# Editing a helical minibinder against a molluscan tektin

The starting design is an 80-residue minibinder, two helices joined by an acidic loop, lying along a largely helical molluscan tektin.

Target sequence: MWCQFNTVNNSFNSRIRETTDTRNKMQAHLQKILQEIFDTEKSIDLLRKAIQKKEGPMKVAQTRLEERNYRVNVELCNDPAMKVLQREVTEIRESVKVLHDKLRNAEAALARLVKTRSTLENDINVKENSLQIDSKFCMGMRKSFPMEPNIGPIFQMPLDI

Starting design: SKEEKRKQLKKMLDFLKNYLEELEDEEDKIVEQLEKNDDDDDEDGKKSRKNIEEYLRDLEEPMEFVEEIIEELEEMLKKL

Structure prediction before any mutation:
Amino acid sequence: MWCQFNTVNNSFNSRIRETTDTRNKMQAHLQKILQEIFDTEKSIDLLRKAIQKKEGPMKVAQTRLEERNYRVNVELCNDPAMKVLQREVTEIRESVKVLHDKLRNAEAALARLVKTRSTLENDINVKENSLQIDSKFCMGMRKSFPMEPNIGPIFQMPLDI
Amino acid sequence: SKEEKRKQLKKMLDFLKNYLEELEDEEDKIVEQLEKNDDDDDEDGKKSRKNIEEYLRDLEEPMEFVEEIIEELEEMLKKL
């Protein structure tokens, strides 16, 4: 019985150390995820503002292009001024498309980060519950078996009554 | 005295039986967590499921040990 108590006590202490180390690594990972969420939210806000800023110039370019399309000499749709307007509209459309693609990717990344955060929080709670249970055993054994701490409470316990 | 030994044995049994009940309650909670998590197939869900399964297995060893000690202490108490 004494060797068995000592073996189990050493196993509990080893498990407490391992679980604490794992929980601390998970906490550090959680902090990185929280920072990434914050950074991604800022990026989404900036992307939305950038898309909004493109609305005015696009409207102007489209209006100018429409005004030239109503010219009486319609066979001149290849004149130099028309080509510049067409190119300008195309460039703004490509810019807006790139911004929308980046926004969609950022929103997807945020969704994954939020899910990872939730999973990590649950995993950390599992490790904290494990630590609470193991710690309660070690403390309860000390209270129920009043032995000197320096020698290890299990070695001095008079169990052969 | 026999009464002091009997009192000490009952105190140890009360602690161990209460601790065993807490382990059983935690085991039930972990099984419920596994049932919730089995709908999650991505990498984070698989990792979380593995962590929960590892914890569930880690609970079994102390439960078996505590049950063994309880049986030994009950036998000692019967002899008093």

The binder's first helix sets Met12, Phe15, Tyr19 and Leu23 against a hydrophobic stretch of the target that includes Ile133, Phe137, Met141 and Phe145. Its loop aspartates pair with target Lys115, and its second helix runs from target Thr116 past Val126 to the target's N-terminal helix. All complexes here are models, and every binding outcome is a prediction drawn from them. Each design is compared with the baseline, the best design up to that point.

## I52L

Binder Ile52, in the second helix, has no steady target contact. With leucine there, predicted affinity increases, and I52L enters the baseline. Leu52 only grazes target Val126, while binder Met12 loses target Met157. So light a contact explains little, though leucine's greater helix propensity may help.

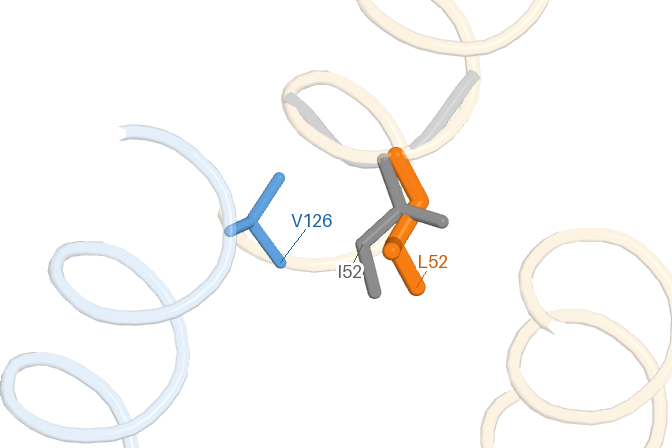
I52L beside target Val126, with the old side chain gray, the new one orange and target residues blue. Dashes in these pictures mark polar contacts in a single prediction; a bond that most other predictions lack is treated as absent in the text.

## E26L

Binder Glu26, in the first helix, rests against target Ile133. Swapping it for leucine leaves predicted affinity essentially unchanged, so the baseline stays. Leu26 touches target Ser130 and Ile133, and the pose shifts: binder Tyr19 gains a hydrogen bond to target Asp134, while binder Glu72 leaves target Met1. The gains and losses may cancel.

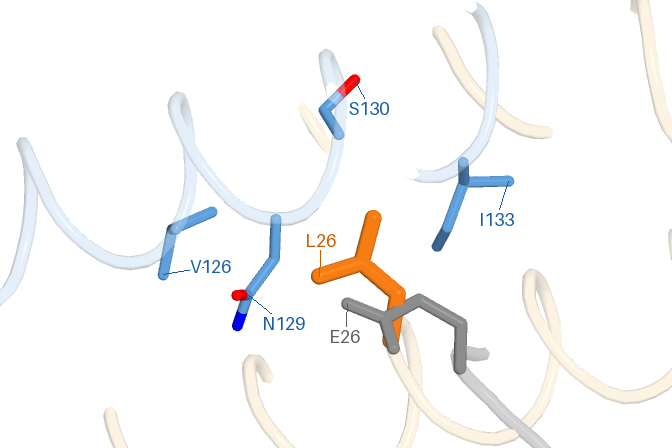
E26L with target Val126, Asn129, Ser130 and Ile133.

## K29Q

Binder Lys29, further along the first helix, makes no consistent contact with the target. The glutamine design comes out behind in the prediction and is dropped. It has no reliable pose, and the contacts offer no explanation.

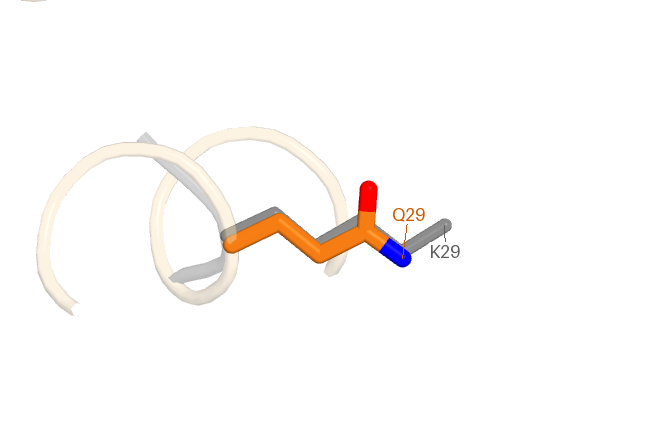
K29Q, with no target residue near enough to draw.

## M12L + N51W

In the baseline, binder Met12 contacts target Phe145, and binder Asn51 lies against target Asp123. The predicted effect of the pair is negative, and neither edit is kept. The model cannot place this binder with confidence. Tryptophan may be too bulky, or leucine may lack methionine's reach, but the two cannot be separated.

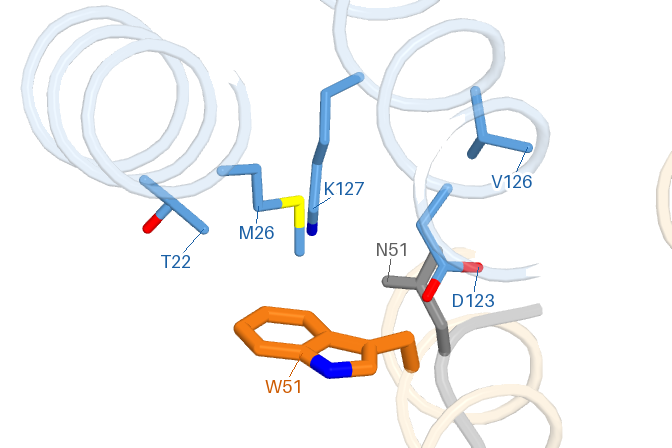
N51W among target Thr22, Met26, Asp123, Val126 and Lys127.

## Q8E + L16F + N51Q

Binder Gln8 brushes target Pro146, binder Leu16 brushes target Phe137, and binder Asn51 again starts against target Asp123. Predicted affinity decreases, leaving the baseline as it is. No dependable pose emerges, and the added charge, the added ring and the longer amide all remain possible causes.

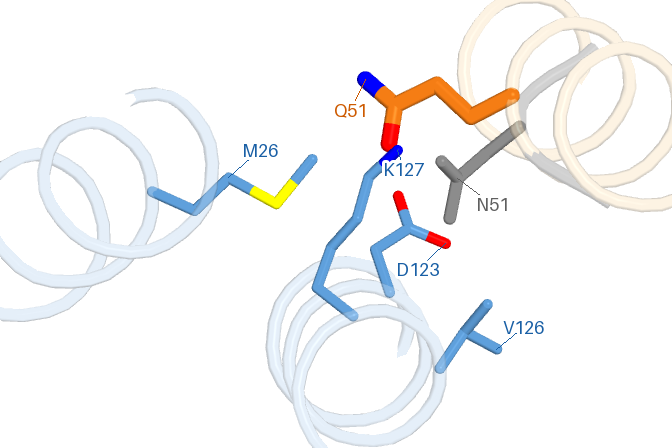
N51Q with target Met26, Asp123, Val126 and Lys127.

## N51H

Here binder Asn51, the neighbor of target Asp123, changes alone. Histidine comes out behind in the prediction, with an uncertain pose, and is set aside. Every replacement tried here is larger than asparagine, so space may be limited, although only this design isolates the position.

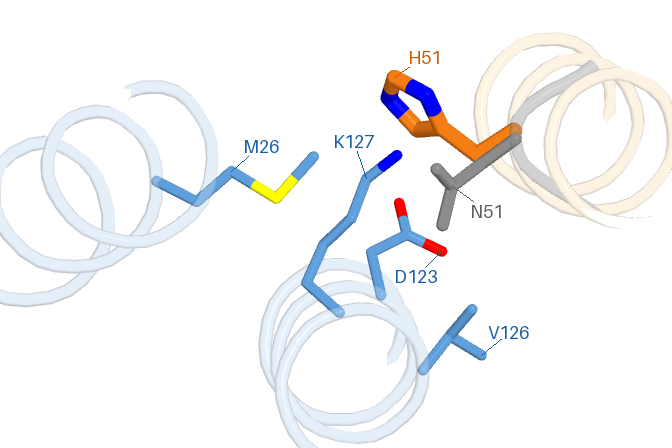
N51H with target Met26, Asp123, Val126 and Lys127.

## D28K + P62V

Binder Asp28 has no steady partner on the target, while binder Pro62, within the second helix, sits against target Arg15. Together the edits increase predicted affinity, and both are carried forward.

Lys28 also stays clear of the target, whereas Val62 meets target Phe12 and Ile133. Binder Asn51 gains a hydrogen bond to the backbone of target Asp123, and binder Phe15 loses target Phe137 and Met141. Replacing proline restores a backbone amide and plausibly steadies the helix, but the charge reversal may contribute too.

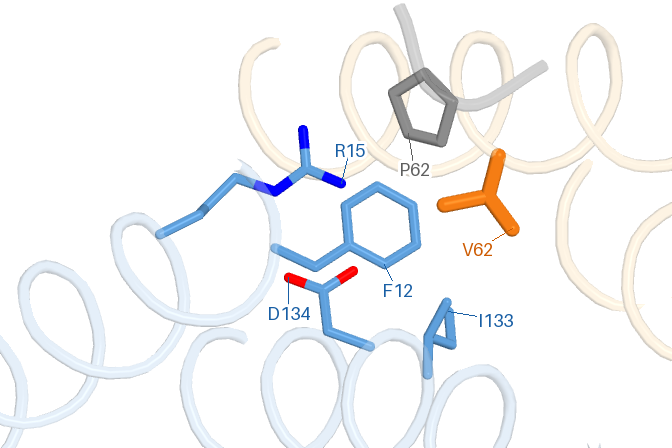
P62V with target Phe12, Arg15, Ile133 and Asp134.

## L23S + L52F + E54R

Binder Leu23 contacts target Ile133, binder Leu52 lightly touches target Val126, and binder Glu54 forms a salt bridge with target Lys127. Predicted affinity decreases sharply, and the edits are discarded. Without a trustworthy pose, the reasons are conjecture: serine gives up hydrophobic surface, phenylalanine may crowd its site, and arginine puts positive charge near a lysine.

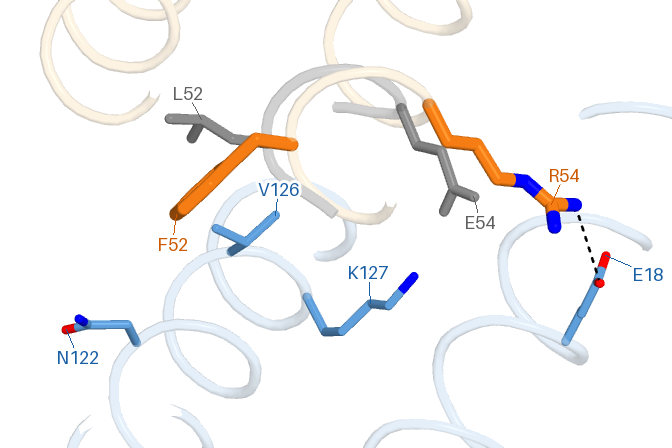
L52F + E54R with target Glu18, Asn122, Val126 and Lys127.

## F65D

Binder Phe65, in the second helix, lies against target Val8 and Phe137. Aspartate comes out ahead in the prediction and joins the baseline.

Asp65 keeps only the Val8 contact. Meanwhile binder Phe15 regains target Phe137, and binder Tyr19 and Glu26 settle onto target Ile133. Removing the ring may let the first helix seat better, so the benefit could owe more to size than to charge.

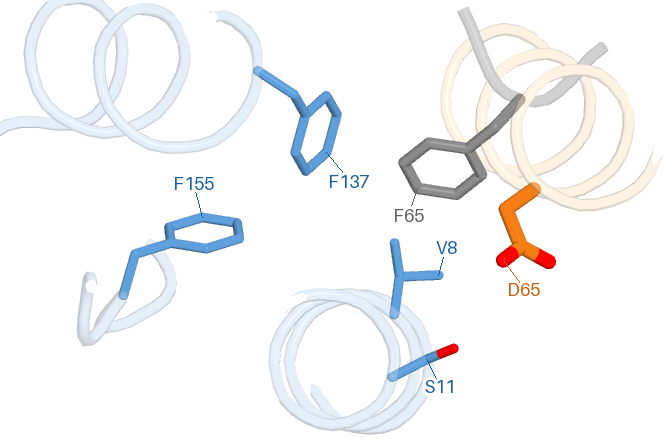
F65D with target Val8, Ser11, Phe137 and Phe155.

## Y55K

Binder Tyr55 covers target Val126, Asn129 and Ser130. With lysine, the predicted effect is strongly negative, and the baseline keeps its tyrosine. No convincing pose is found. A flexible chain probably replaces the ring's flat surface poorly, and its charge may be unwelcome near target Lys127.

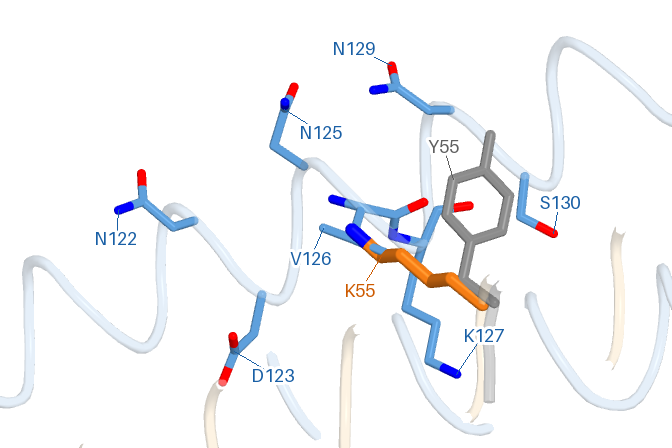
Y55K laid onto the earlier design's pose, with target residues including Val126, Lys127, Asn129 and Ser130.

## Q8F

Binder Gln8, early in the first helix, skims target Ser144 and Pro146. Phenylalanine comes out far behind in the prediction and is not retained. The pose is unreliable, so the cause is unclear, though a bulky nonpolar ring may fit this edge of the interface badly.

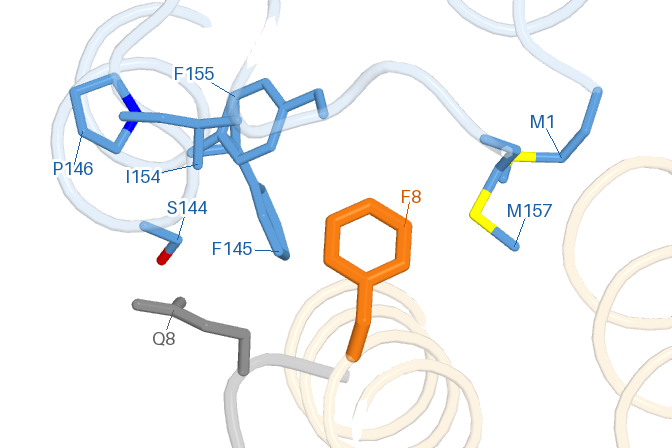
Q8F with target residues including Ser144, Phe145, Pro146 and Phe155.

## L16F + Y55H + D58M

Binder Leu16 now contacts target Phe137 and Met141. Binder Tyr55 still covers target Val126, Asn129 and Ser130, and binder Asp58 lies against target Arg15. Predicted affinity increases, and all three edits pass into the baseline.

Phe16 keeps the leucine's partners and also reaches target Phe155. His55 lies against target Thr19 and Lys127, hydrogen-bonding to the lysine, and Met58 rests on target Glu18. Binder Met12 gains target Phe5 and Ile151.

Fuller aromatic packing, a ring that can accept a hydrogen bond and a helix-friendly methionine are all plausible benefits, but none is isolated. L16F also appeared in a design that fell behind, so its value may depend on context.

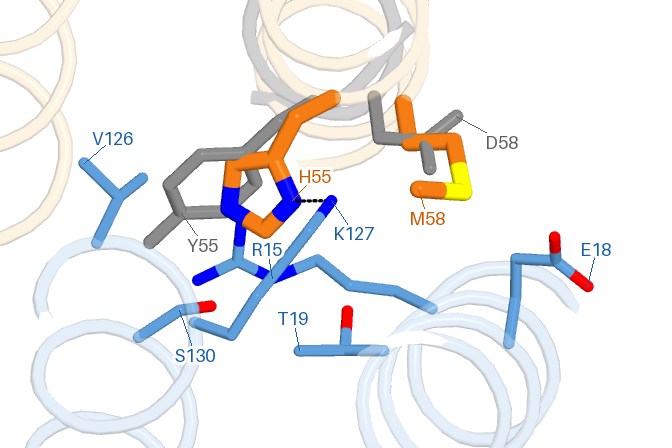
Y55H + D58M, with the old binder laid onto the new pose, among target Arg15, Glu18, Thr19, Val126, Lys127 and Ser130.

## Q8N + L23D + E26Y

In this baseline, binder Gln8 hydrogen-bonds to target Glu148, and binder Leu23 grazes target Arg15, Ile133 and Asp134. Binder Glu26 forms a salt bridge with that arginine, hydrogen-bonds to target Ser130 and touches target Ile133. The predicted effect is strongly negative, and the baseline stands.

Asn8 has no steady contact, and Asp23 sits close to the like charge of target Asp134. Tyr26 spreads over target Val126, Asn129, Ser130 and Ile133 but lacks the glutamate's polar bonds. Repulsion and lost bonds probably outweigh the extra packing, though no single edit can be blamed.

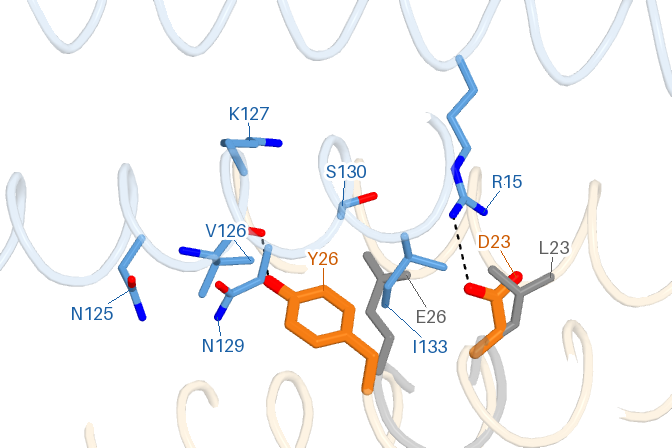
L23D + E26Y with target residues including Arg15, Val126, Asn129, Ser130 and Ile133.

## Q8F + S48I

Binder Gln8 hydrogen-bonds to target Glu148, and binder Ser48 to target Asp123. Predicted affinity decreases steeply, so neither edit is adopted. The binder has no well-defined pose, and neither new side chain could make those bonds. Q8F alone fared badly on an earlier baseline, so the cost of S48I is unknown.

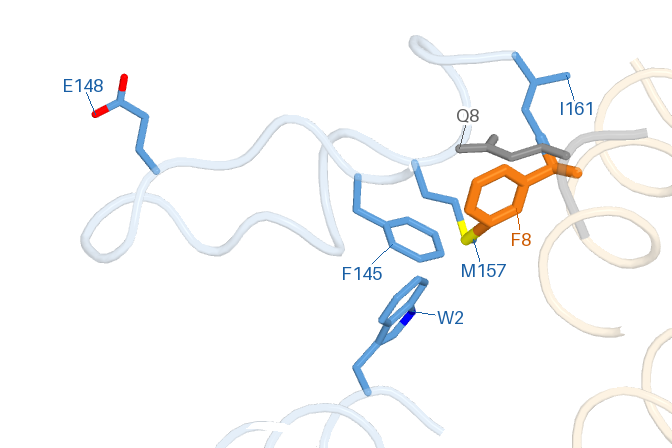
Q8F with target Trp2, Phe145, Glu148, Met157 and Ile161.

## F15I

Binder Phe15 lies across target Gly140, Met141, Ser144 and Phe145. The isoleucine design comes out far behind in the prediction, without a credible pose, and Phe15 stays. Glycine leaves a shallow hollow on a helix, which a flat ring probably covers better than a shorter, branched side chain.

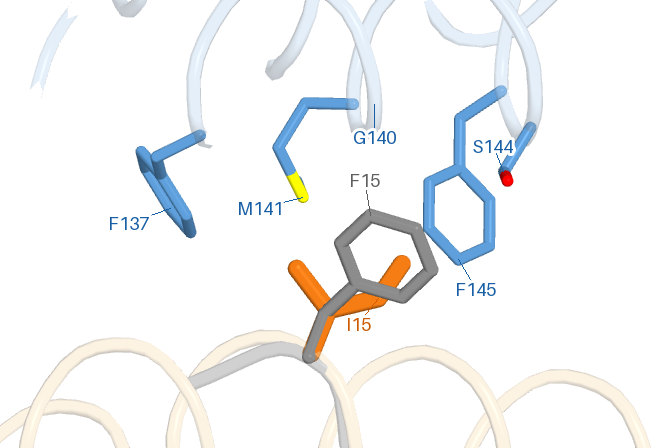
F15I laid onto the earlier design's pose, with target Phe137, Gly140, Met141, Ser144 and Phe145.

## The best design and what the target wants

The best design carries L16F + D28K + I52L + Y55H + D58M + P62V + F65D. It comes out far ahead of the start in the prediction, with a confidently modeled interface.

Final design: SKEEKRKQLKKMLDFFKNYLEELEDEEKKIVEQLEKNDDDDDEDGKKSRKNLEEHLRMLEEVMEDVEEIIEELEEMLKKL

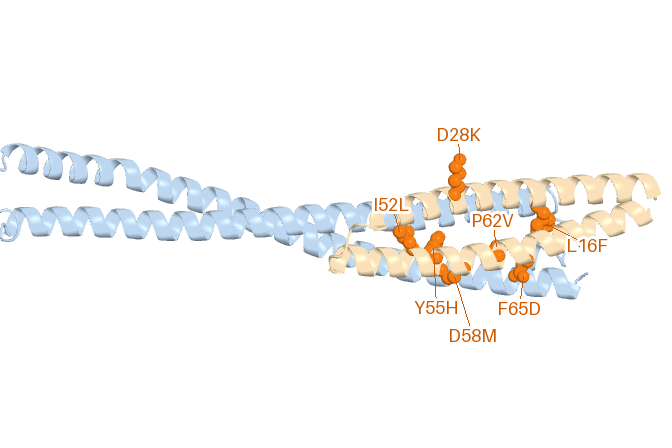
The whole final complex, with the target pale blue, the binder pale orange and side chains that differ from the start as orange spheres.

The predictions favor a hydrophobic, largely aromatic face on the binder's first helix. Met12, Phe15, Phe16 and Tyr19 cover the target from Ile133 to Phe155, with the clearest evidence for the ring at binder position 15. On the second helix they favor leucine at 52 against target Val126, a ring at 55 near target Lys127, and aspartate over phenylalanine at 65, where it finally hydrogen-bonds to target Ser11. Valine at 62 and methionine at 58 are supported only in combination with other edits.

Polar contacts surround this packing: binder Gln8 with target Glu148, binder Glu22 with target Lys136, binder Glu26 with target Arg15, and binder Ser48 with target Asp123. The binder's Asp40 and Asp42 pair with target Lys115, though they were never varied.

Among binder positions, the predictions argue against phenylalanine at 8, isoleucine at 15, glutamine at 29, larger residues at 51 and lysine at 55. More tentatively, they disfavor a small polar or acidic residue at 23, beside target Ile133 and Asp134.